The target is a YlbF family regulator from a Clostridiaceae bacterium.

Target sequence: MDVLIKAKELGESLAASPVVKRLRSAETALEADDRGMSLLEDQRLLQMELIKATREKNAEVDLKDIKDMLLGKQKEIDEYPLTHEYMEAKAEFDDLMKNINDIITFAVTGEACSPSKCSSCGGGCSHQ

Starting minibinder sequence: SFIERMNLIKEAKEALKAIEKYVEENPDEDDEENMEIIILLLKANIDNGFDMEFVDAADIKISRLSPKNQKALEKLLLVFAKIVEKINQLQ

Predicted structure:
């Protein structure tokens, strides 16, 4: 009964947190910025070209060129302030969600999710 | 569930880091190009909703590596692929 009320309270606390507000602000700024959106779209298109060229037998030269362009695009994304801020805000959010997941997993299973102890957690962490 | 999915996504990123670490620690002039492409395909897998076509493409490139690198990266890719399969099962 109370578990769904607590889940709602958690969601409300997350929505109000500085981490989620930073991510929302970064998303809003990026979505309104033509260059930042173009950089992300260019990366997506190059990723699609990469898989297509990998499947084609006679595309070795194109594959190298696509690889070089994709690496260059990833550097532009890392250096442009709005895409960089989005990446940092997203990483901080992912870290928060990981910490929340670790707390919930420990409470439910009694098992702390460390890399060495939780190697089977996705497939076999059922005992406690 | 959202939280289980987020944990699996983190595991996929860690499995990719293990592949990147292997490539960094095992430079190979003949395999360098293909190993870079493999990493880019797996990054693209994560960026594009964990589409198994990217994992399958990476496996194709792994098959073209020297025997030592092929054997090592096949094991690491299997870890990554299993995580991606679990992510896709959760929707």
């Amino acid at each position: 009964m109370d578990v769904l009320i607590k889940a709602k309270e958690l969601g409300e606390s997350l929505a109000a947190s500085p981490v989620v507000k930073r991510l929302r602000s970064a998303e809003t700024a990026l979505e309104a910025d033509d260059r930042g959106m173009s950089l992300l779209e260019d990366q997506r298109l190059l990723q699609m070209e990469l898989i297509k060229a990998t499947r084609e037998k006679n595309a070795e030269v194109d594959l190298k060129d696509i690889k070089d362009m994709l690496l260059g695009k990833q550097k532009e994304i890392d250096e442009y302030p709005l895409t960089h801020e989005y990446m940092e805000a997203k990483a901080e959010f992912d870290d928060l969600m990981k910490n929340i997941n670790d707390i919930i997993t420990f409470a439910v299973t009694g098992e702390a999710c460390s890399p060495s102890k939780c190697s089977s957690c996705g497939g076999g962490c059922s005992h406690q | 569930s959202f939280i289980e999915r987020m944990n699996l996504i983190k595991e996929a990123k860690e499995a990719l880091k293990a592949i990147e670490k292997y490539v960094e620690e095992n430079p190979d002039e003949d395999d360098e190009e293909n190993m870079e492409i493999i990493i880019l395909l797996l990054k693209a897998n994560i960026d594009n909703g964990f589409d198994m076509e990217f994992v399958d493409a990476a496996d194709i490139k792994i098959s073209r590596l020297s025997p030592k690198n092929q054997k090592a990266l096949e094991k690491l890719l299997l870890v990554f692929a299993k995580i991606v399969e679990k992510i896709n099962q959760l929707q």

Every structure and effect described here comes from a computed prediction of the interface, not from measurement.

## Design 1

Ile3Val/Leu40Phe is predicted to weaken binding greatly. In the starting binder, Ile3 in helix 1 rests against target Asn101, and Leu40 in helix 2 fits among target Lys67, Leu70 and Leu71. The edited binder has no reliable pose, so its contacts cannot be read. A rigid aromatic ring may crowd the leucine's site, but the two edits cannot be separated. The starting design remains the incumbent, the best so far.

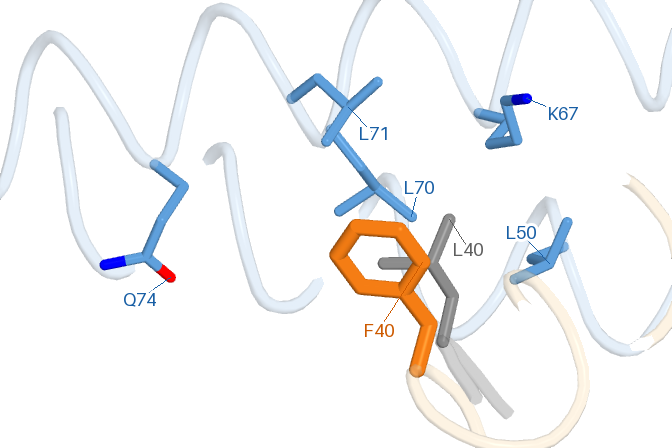
Leu40Phe near target Lys67, Leu70 and Leu71, with the old side chain gray, the new one orange and target residues blue. The close-ups each come from a single predicted structure, whose polar contacts are dashed; the text goes by what most predictions agree on, which may be fewer bonds.

## Design 2

Ala44Gly, in helix 2, is predicted to strengthen binding. The alanine packs against target Gln47, whereas glycine only grazes it. Elsewhere, binder Ile37 reaches target Leu50 and binder Ile60 reaches target Thr54, although the salt bridge from binder Glu53 to target Arg55 is lost. Glycine usually costs helix stability, but removing the methyl group may let the neighboring nonpolar side chains settle better. This design becomes the incumbent.

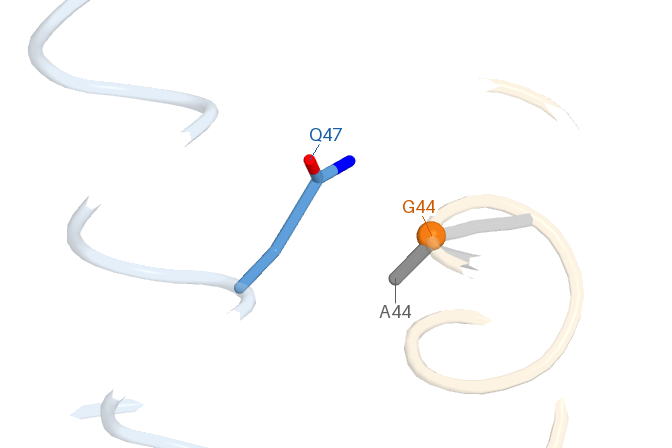
Ala44Gly beside target Gln47.

## Design 3

Met6Lys/Lys10Ile leaves predicted binding about the same. In helix 1, Lys6 gives up the methionine's contact with target Asn101, while Ile10 keeps the contact with target Lys98 and adds Met97. Binder Phe2 leaves Met97, and binder Lys13 comes near the like charge of target Lys90. Gains and losses may cancel, and neither edit is kept.

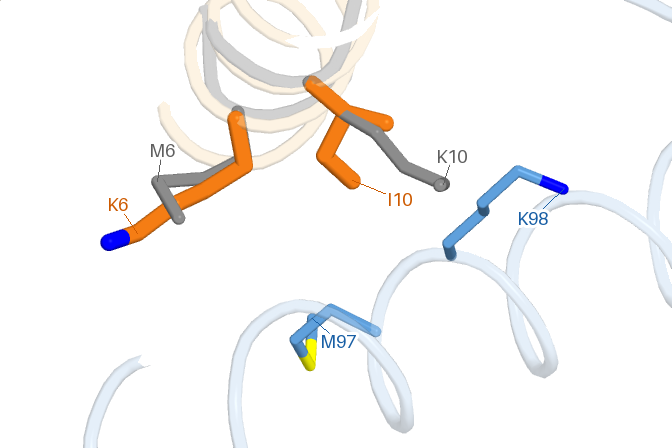
Met6Lys/Lys10Ile near target Met97 and Lys98, with the old binder overlaid on the new pose.

## Design 4

With Gly44Phe/Asn48Ser, binding is predicted to weaken. Phe44 makes new contacts with target Gln47, Leu50 and Leu70. In the loop after helix 2, however, Ser48 loses the asparagine's hydrogen bond to target Gln47 and its packing against Met48. Binder Lys10, Lys13 and Ile37 also lose contacts. The ring may shift the binder, or serine may be too short to reach its partners. The incumbent stays.

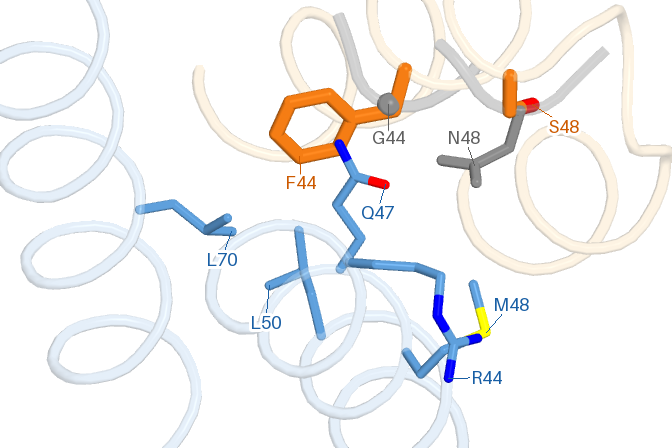
Gly44Phe/Asn48Ser among target Arg44, Gln47, Met48, Leu50 and Leu70.

## Design 5

The single edit Glu36Tyr is predicted to weaken binding. Glu36, in helix 2, forms a salt bridge with target Lys67, while the tyrosine lies against target Leu71 instead. The added nonpolar contact apparently does not repay the lost charge pair, and the glutamate is retained.

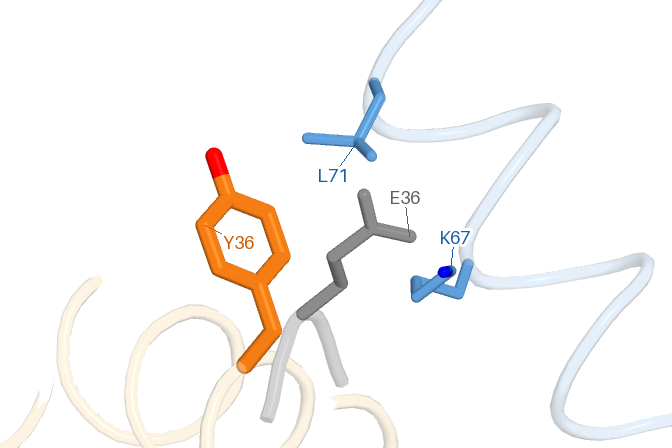
Glu36Tyr with target Lys67 and Leu71.

## Design 6

Phe54Ser/Lys61Asn, both in helix 3, is predicted to weaken binding. Phe54 covers target Gln47, Met48 and Ile51, whereas Ser54 makes only a backbone hydrogen bond with target Arg55. Asn61 loses the lysine's contact with target Thr54 and its salt bridge to target Glu60. Binder Asp59 gains a salt bridge to Arg55, but binder Ile37 and Ala57 lose nonpolar contacts. Uncovering the patch beneath the phenylalanine is a plausible cost, though it is not tested alone. Both edits are dropped.

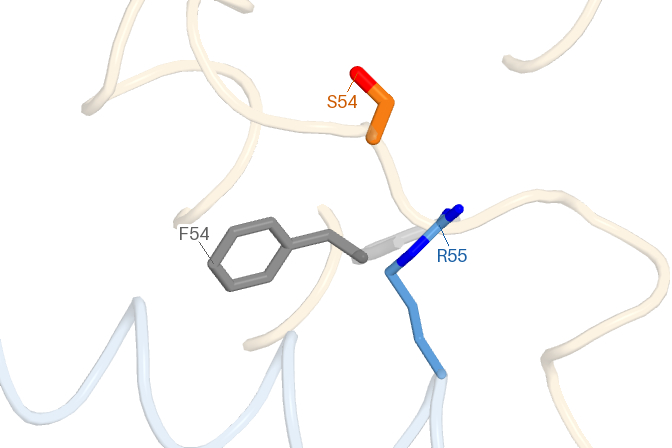
Phe54Ser near target Arg55, with the old binder overlaid on the new pose.

## Design 7

Glu11Val has little effect on predicted binding. Neither side chain at this helix 1 position holds a steady contact with the target in this comparison, which probably explains why the charge can be removed so cheaply. The incumbent keeps Glu11.

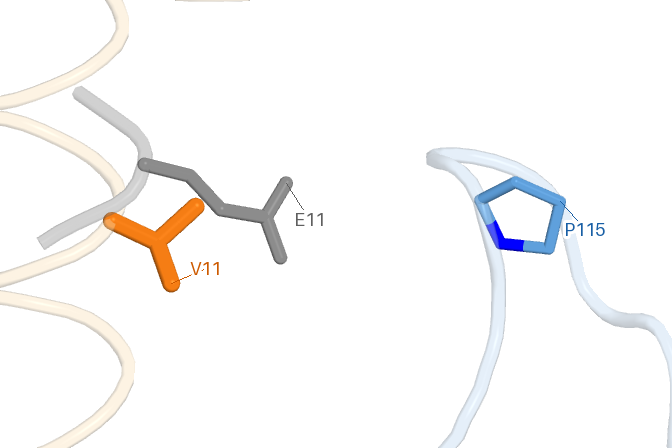
Glu11Val near target Pro115.

## Design 8

For Glu33Tyr/Glu36Asp, the prediction is weaker binding. In helix 2, Tyr33 still packs against target Lys64 and Lys67, but trades the salt bridge with Lys67 for a hydrogen bond to the backbone of Lys64. Asp36 preserves its own salt bridge to Lys67 and also packs against it. The bulky ring or the shorter acid may fit less comfortably, but the contacts give no clear cause. Neither edit is carried forward.

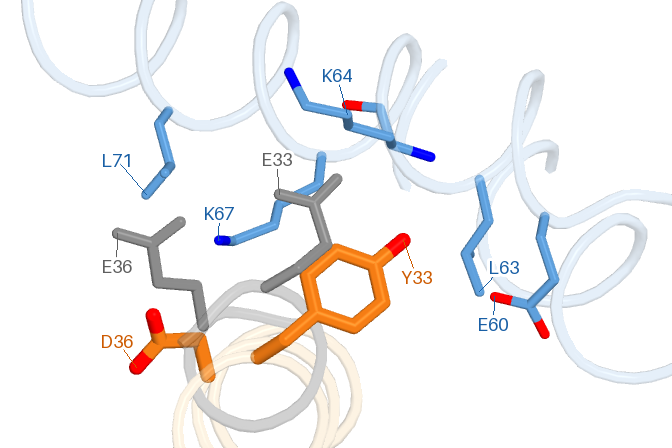
Glu33Tyr/Glu36Asp around target Lys64 and Lys67.

## Design 9

Leu41Phe/Phe54Met is predicted to weaken binding sharply. In helix 2, Phe41 keeps the leucine's contacts with target Leu50 and Ile51 and adds Thr54. In helix 3, Met54 keeps target Gln47 and Ile51 but loses Met48. Binder Asp47 also loses its hydrogen bond to target Gln47, and binder Ile37 and Ala57 each lose a contact. Both replacements are hydrophobic, suggesting that this patch demands a particular shape as well as nonpolar character. The incumbent stands.

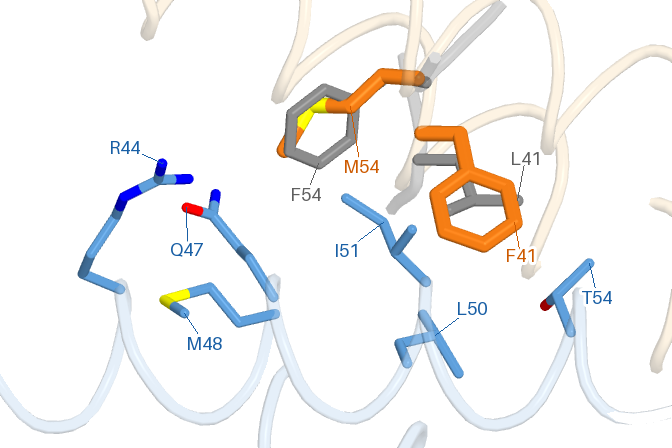
Leu41Phe/Phe54Met against target Gln47, Met48, Leu50, Ile51 and Thr54.

## Design 10

Ile3Phe/Lys10Asn is predicted to strengthen binding. These helix 1 residues keep their partners: Phe3 lies against target Asn101 and Ile104, and Asn10 against target Lys98. Binder Met6 takes over from Phe2 in touching target Met97. The ring may cover Ile104 more fully, and asparagine removes a positive charge beside Lys98, but neither edit can claim the gain alone. Both enter the new incumbent.

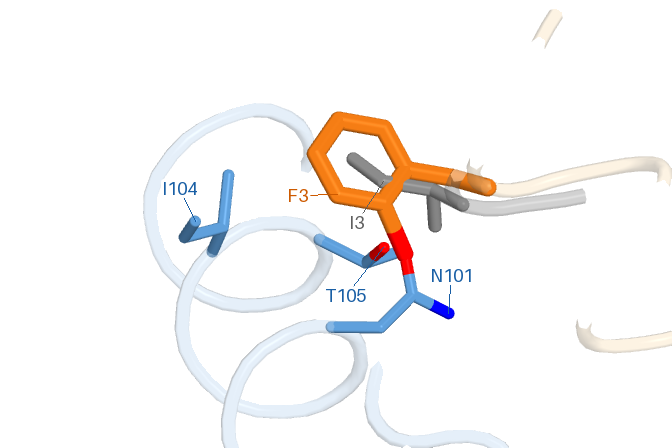
Ile3Phe beside target Asn101, Ile104 and Thr105.

## Design 11

A large weakening of binding is predicted for Asn48Val. In the incumbent, this loop asparagine hydrogen-bonds to target Arg44 and Gln47 and packs against Met48. Valine has no side-chain hydrogen-bonding group and only brushes Gln47. Binder Asp47 and Phe54 lose their contacts with target Gln47 too. The amide therefore seems to organize this part of the interface, which also fits the serine result in design 4. Asn48 stays.

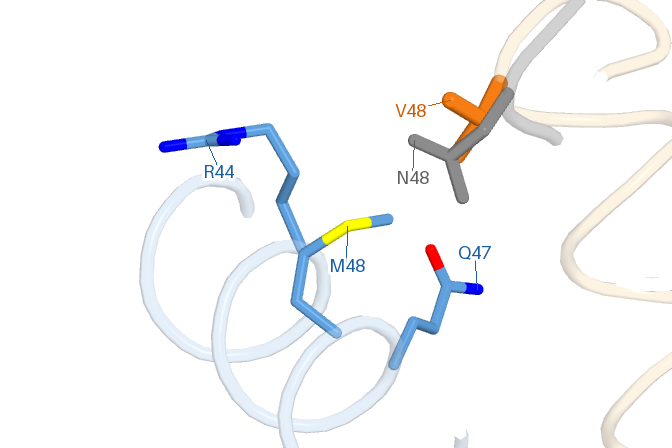
Asn48Val facing target Arg44, Gln47 and Met48.

## Design 12

Met52Glu/Lys61Ala, in helix 3, is predicted to strengthen binding. Position 52 has no steady target contact before or after. Ala61 gives up the salt bridge to target Glu60 and hardly reaches target Thr54. Meanwhile, binder Ile60 gains target Arg55, binder Arg64 hydrogen-bonds to the backbone of Thr54, and binder Leu40 exchanges target Lys67 for Leu50. Binder Phe3 leaves target Asn101. Helix-friendly alanine may let helix 3 reseat, though Glu52 could contribute indirectly. This design becomes the incumbent.

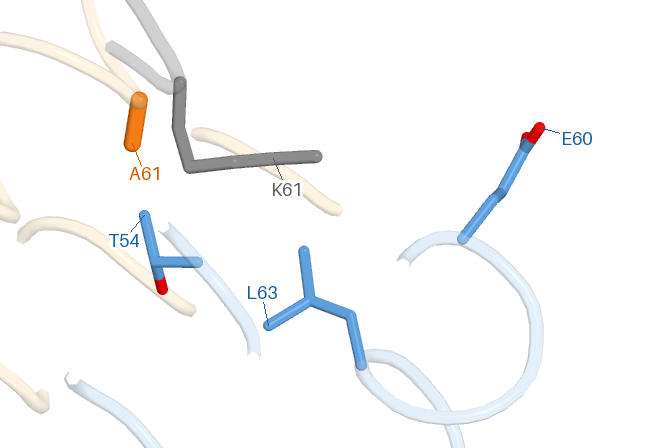
Lys61Ala near target Thr54, Glu60 and Leu63.

## Design 13

Predicted binding is essentially unchanged by Asn10Asp/Lys17Ala. In helix 1, Asp10 touches target Lys98 as the asparagine does, without forming a salt bridge, and position 17 has no lasting target contact either way. Placing an acid near a lysine does not guarantee a useful pair. The edits are not kept.

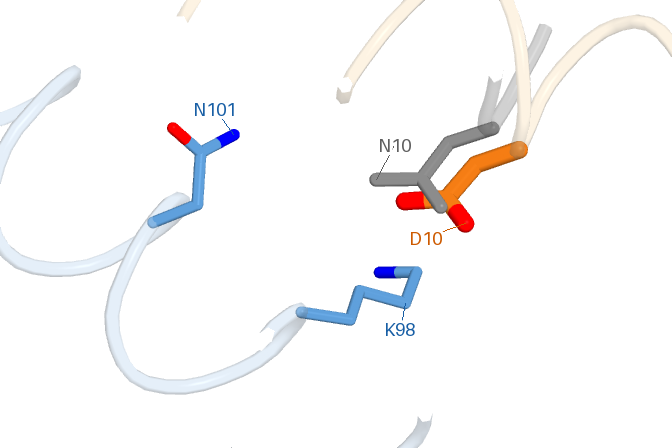
Asn10Asp beside target Lys98 and Asn101.

## Design 14

Glu36Tyr/Leu40Asp is predicted to weaken binding greatly. Tyr36 loses the salt bridge to target Lys67. Asp40 forms one with that lysine, but abandons the leucine's packing against target Leu50, Leu70 and Leu71. Because Glu36Tyr alone causes a smaller drop on an earlier incumbent, putting a charge beside this leucine cluster probably adds to the damage. The incumbent is retained.

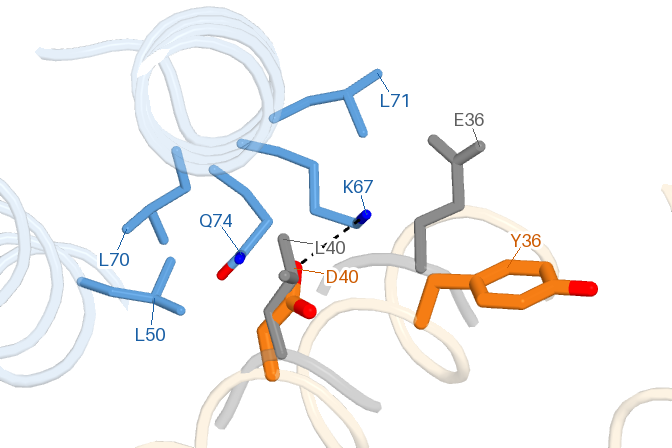
Glu36Tyr/Leu40Asp among target Leu50, Lys67, Leu70 and Leu71.

## Design 15

Asp47Gln, at the end of helix 2, makes no appreciable difference to predicted binding. Both side chains hydrogen-bond to the target's Gln47, so a polar group seems sufficient here, charged or not. The binder keeps Asp47.

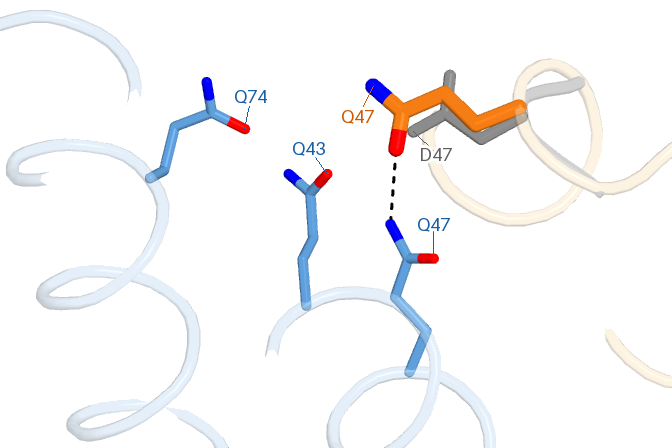
Binder edit Asp47Gln near target Gln43, Gln47 and Gln74.

## Design 16

Glu33Leu/Asp47Gln leaves predicted binding about level. Binder Gln47 again hydrogen-bonds to target Gln47. Leu33 loses the salt bridge to target Lys67 but still lies along Lys64 and Lys67, whose long carbon chains can accommodate a nonpolar neighbor. Binder Glu36 and Leu40 gain packing against Lys67, while binder Ile37 loses it and binder Asn48 leaves target Met48. The charge at position 33 appears dispensable, but the edits bring no gain and are dropped.

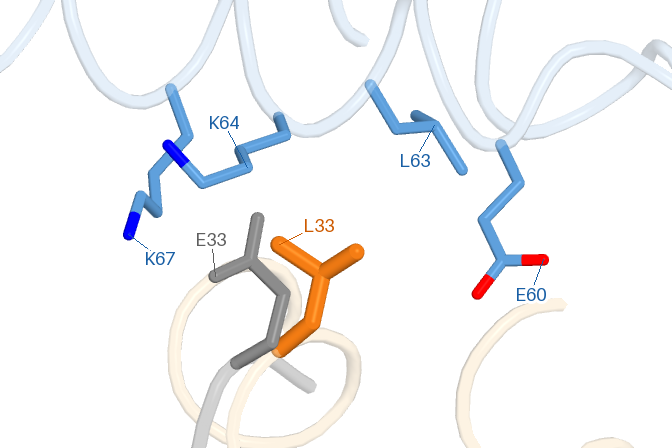
Glu33Leu with target Glu60, Leu63, Lys64 and Lys67.

## What the target wants

The best design is design 12, which carries Ile3Phe/Lys10Asn/Ala44Gly/Met52Glu/Lys61Ala. It has a confidently modelled interface and is predicted to bind far more strongly than the start.

Final sequence: SFFERMNLINEAKEALKAIEKYVEENPDEDDEENMEIIILLLKGNIDNGFDEEFVDAADIAISRLSPKNQKALEKLLLVFAKIVEKINQLQ

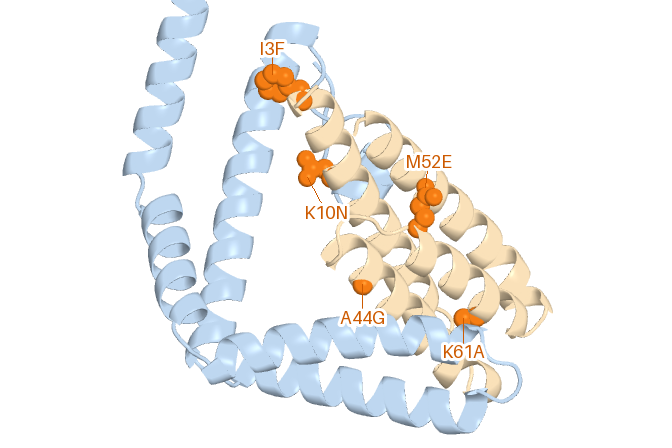
The final complex, with the target pale blue, the binder pale orange and side chains that differ from the start as orange spheres.

The predictions favor a closely fitted nonpolar core, with binder Ile37, Leu40, Leu41, Phe54 and Ala57 covering target Met48, Leu50, Ile51, Leu63, Leu70 and Leu71. Around it, they favor the amide of binder Asn48 against target Gln47 and Glu36 paired with target Lys67. Binder position 47 accepts either hydrogen-bonding residue tried, and position 33 accepts glutamate or leucine.

Small side chains are favored at binder position 44 and, with alanine tested only alongside Glu52, at position 61. On helix 1, Phe3 and Asn10 together suit target Ile104 and Lys98, while positions 11 and 17 appear tolerant.

The predictions argue most directly against valine at binder position 48 and tyrosine at 36. Paired edits also warn against aromatic rings at 40, 41 or 44, a charge at 40, and replacing Phe54. A new contact or salt bridge appears to be worth little if it displaces the core packing or the hydrogen bonds beside it.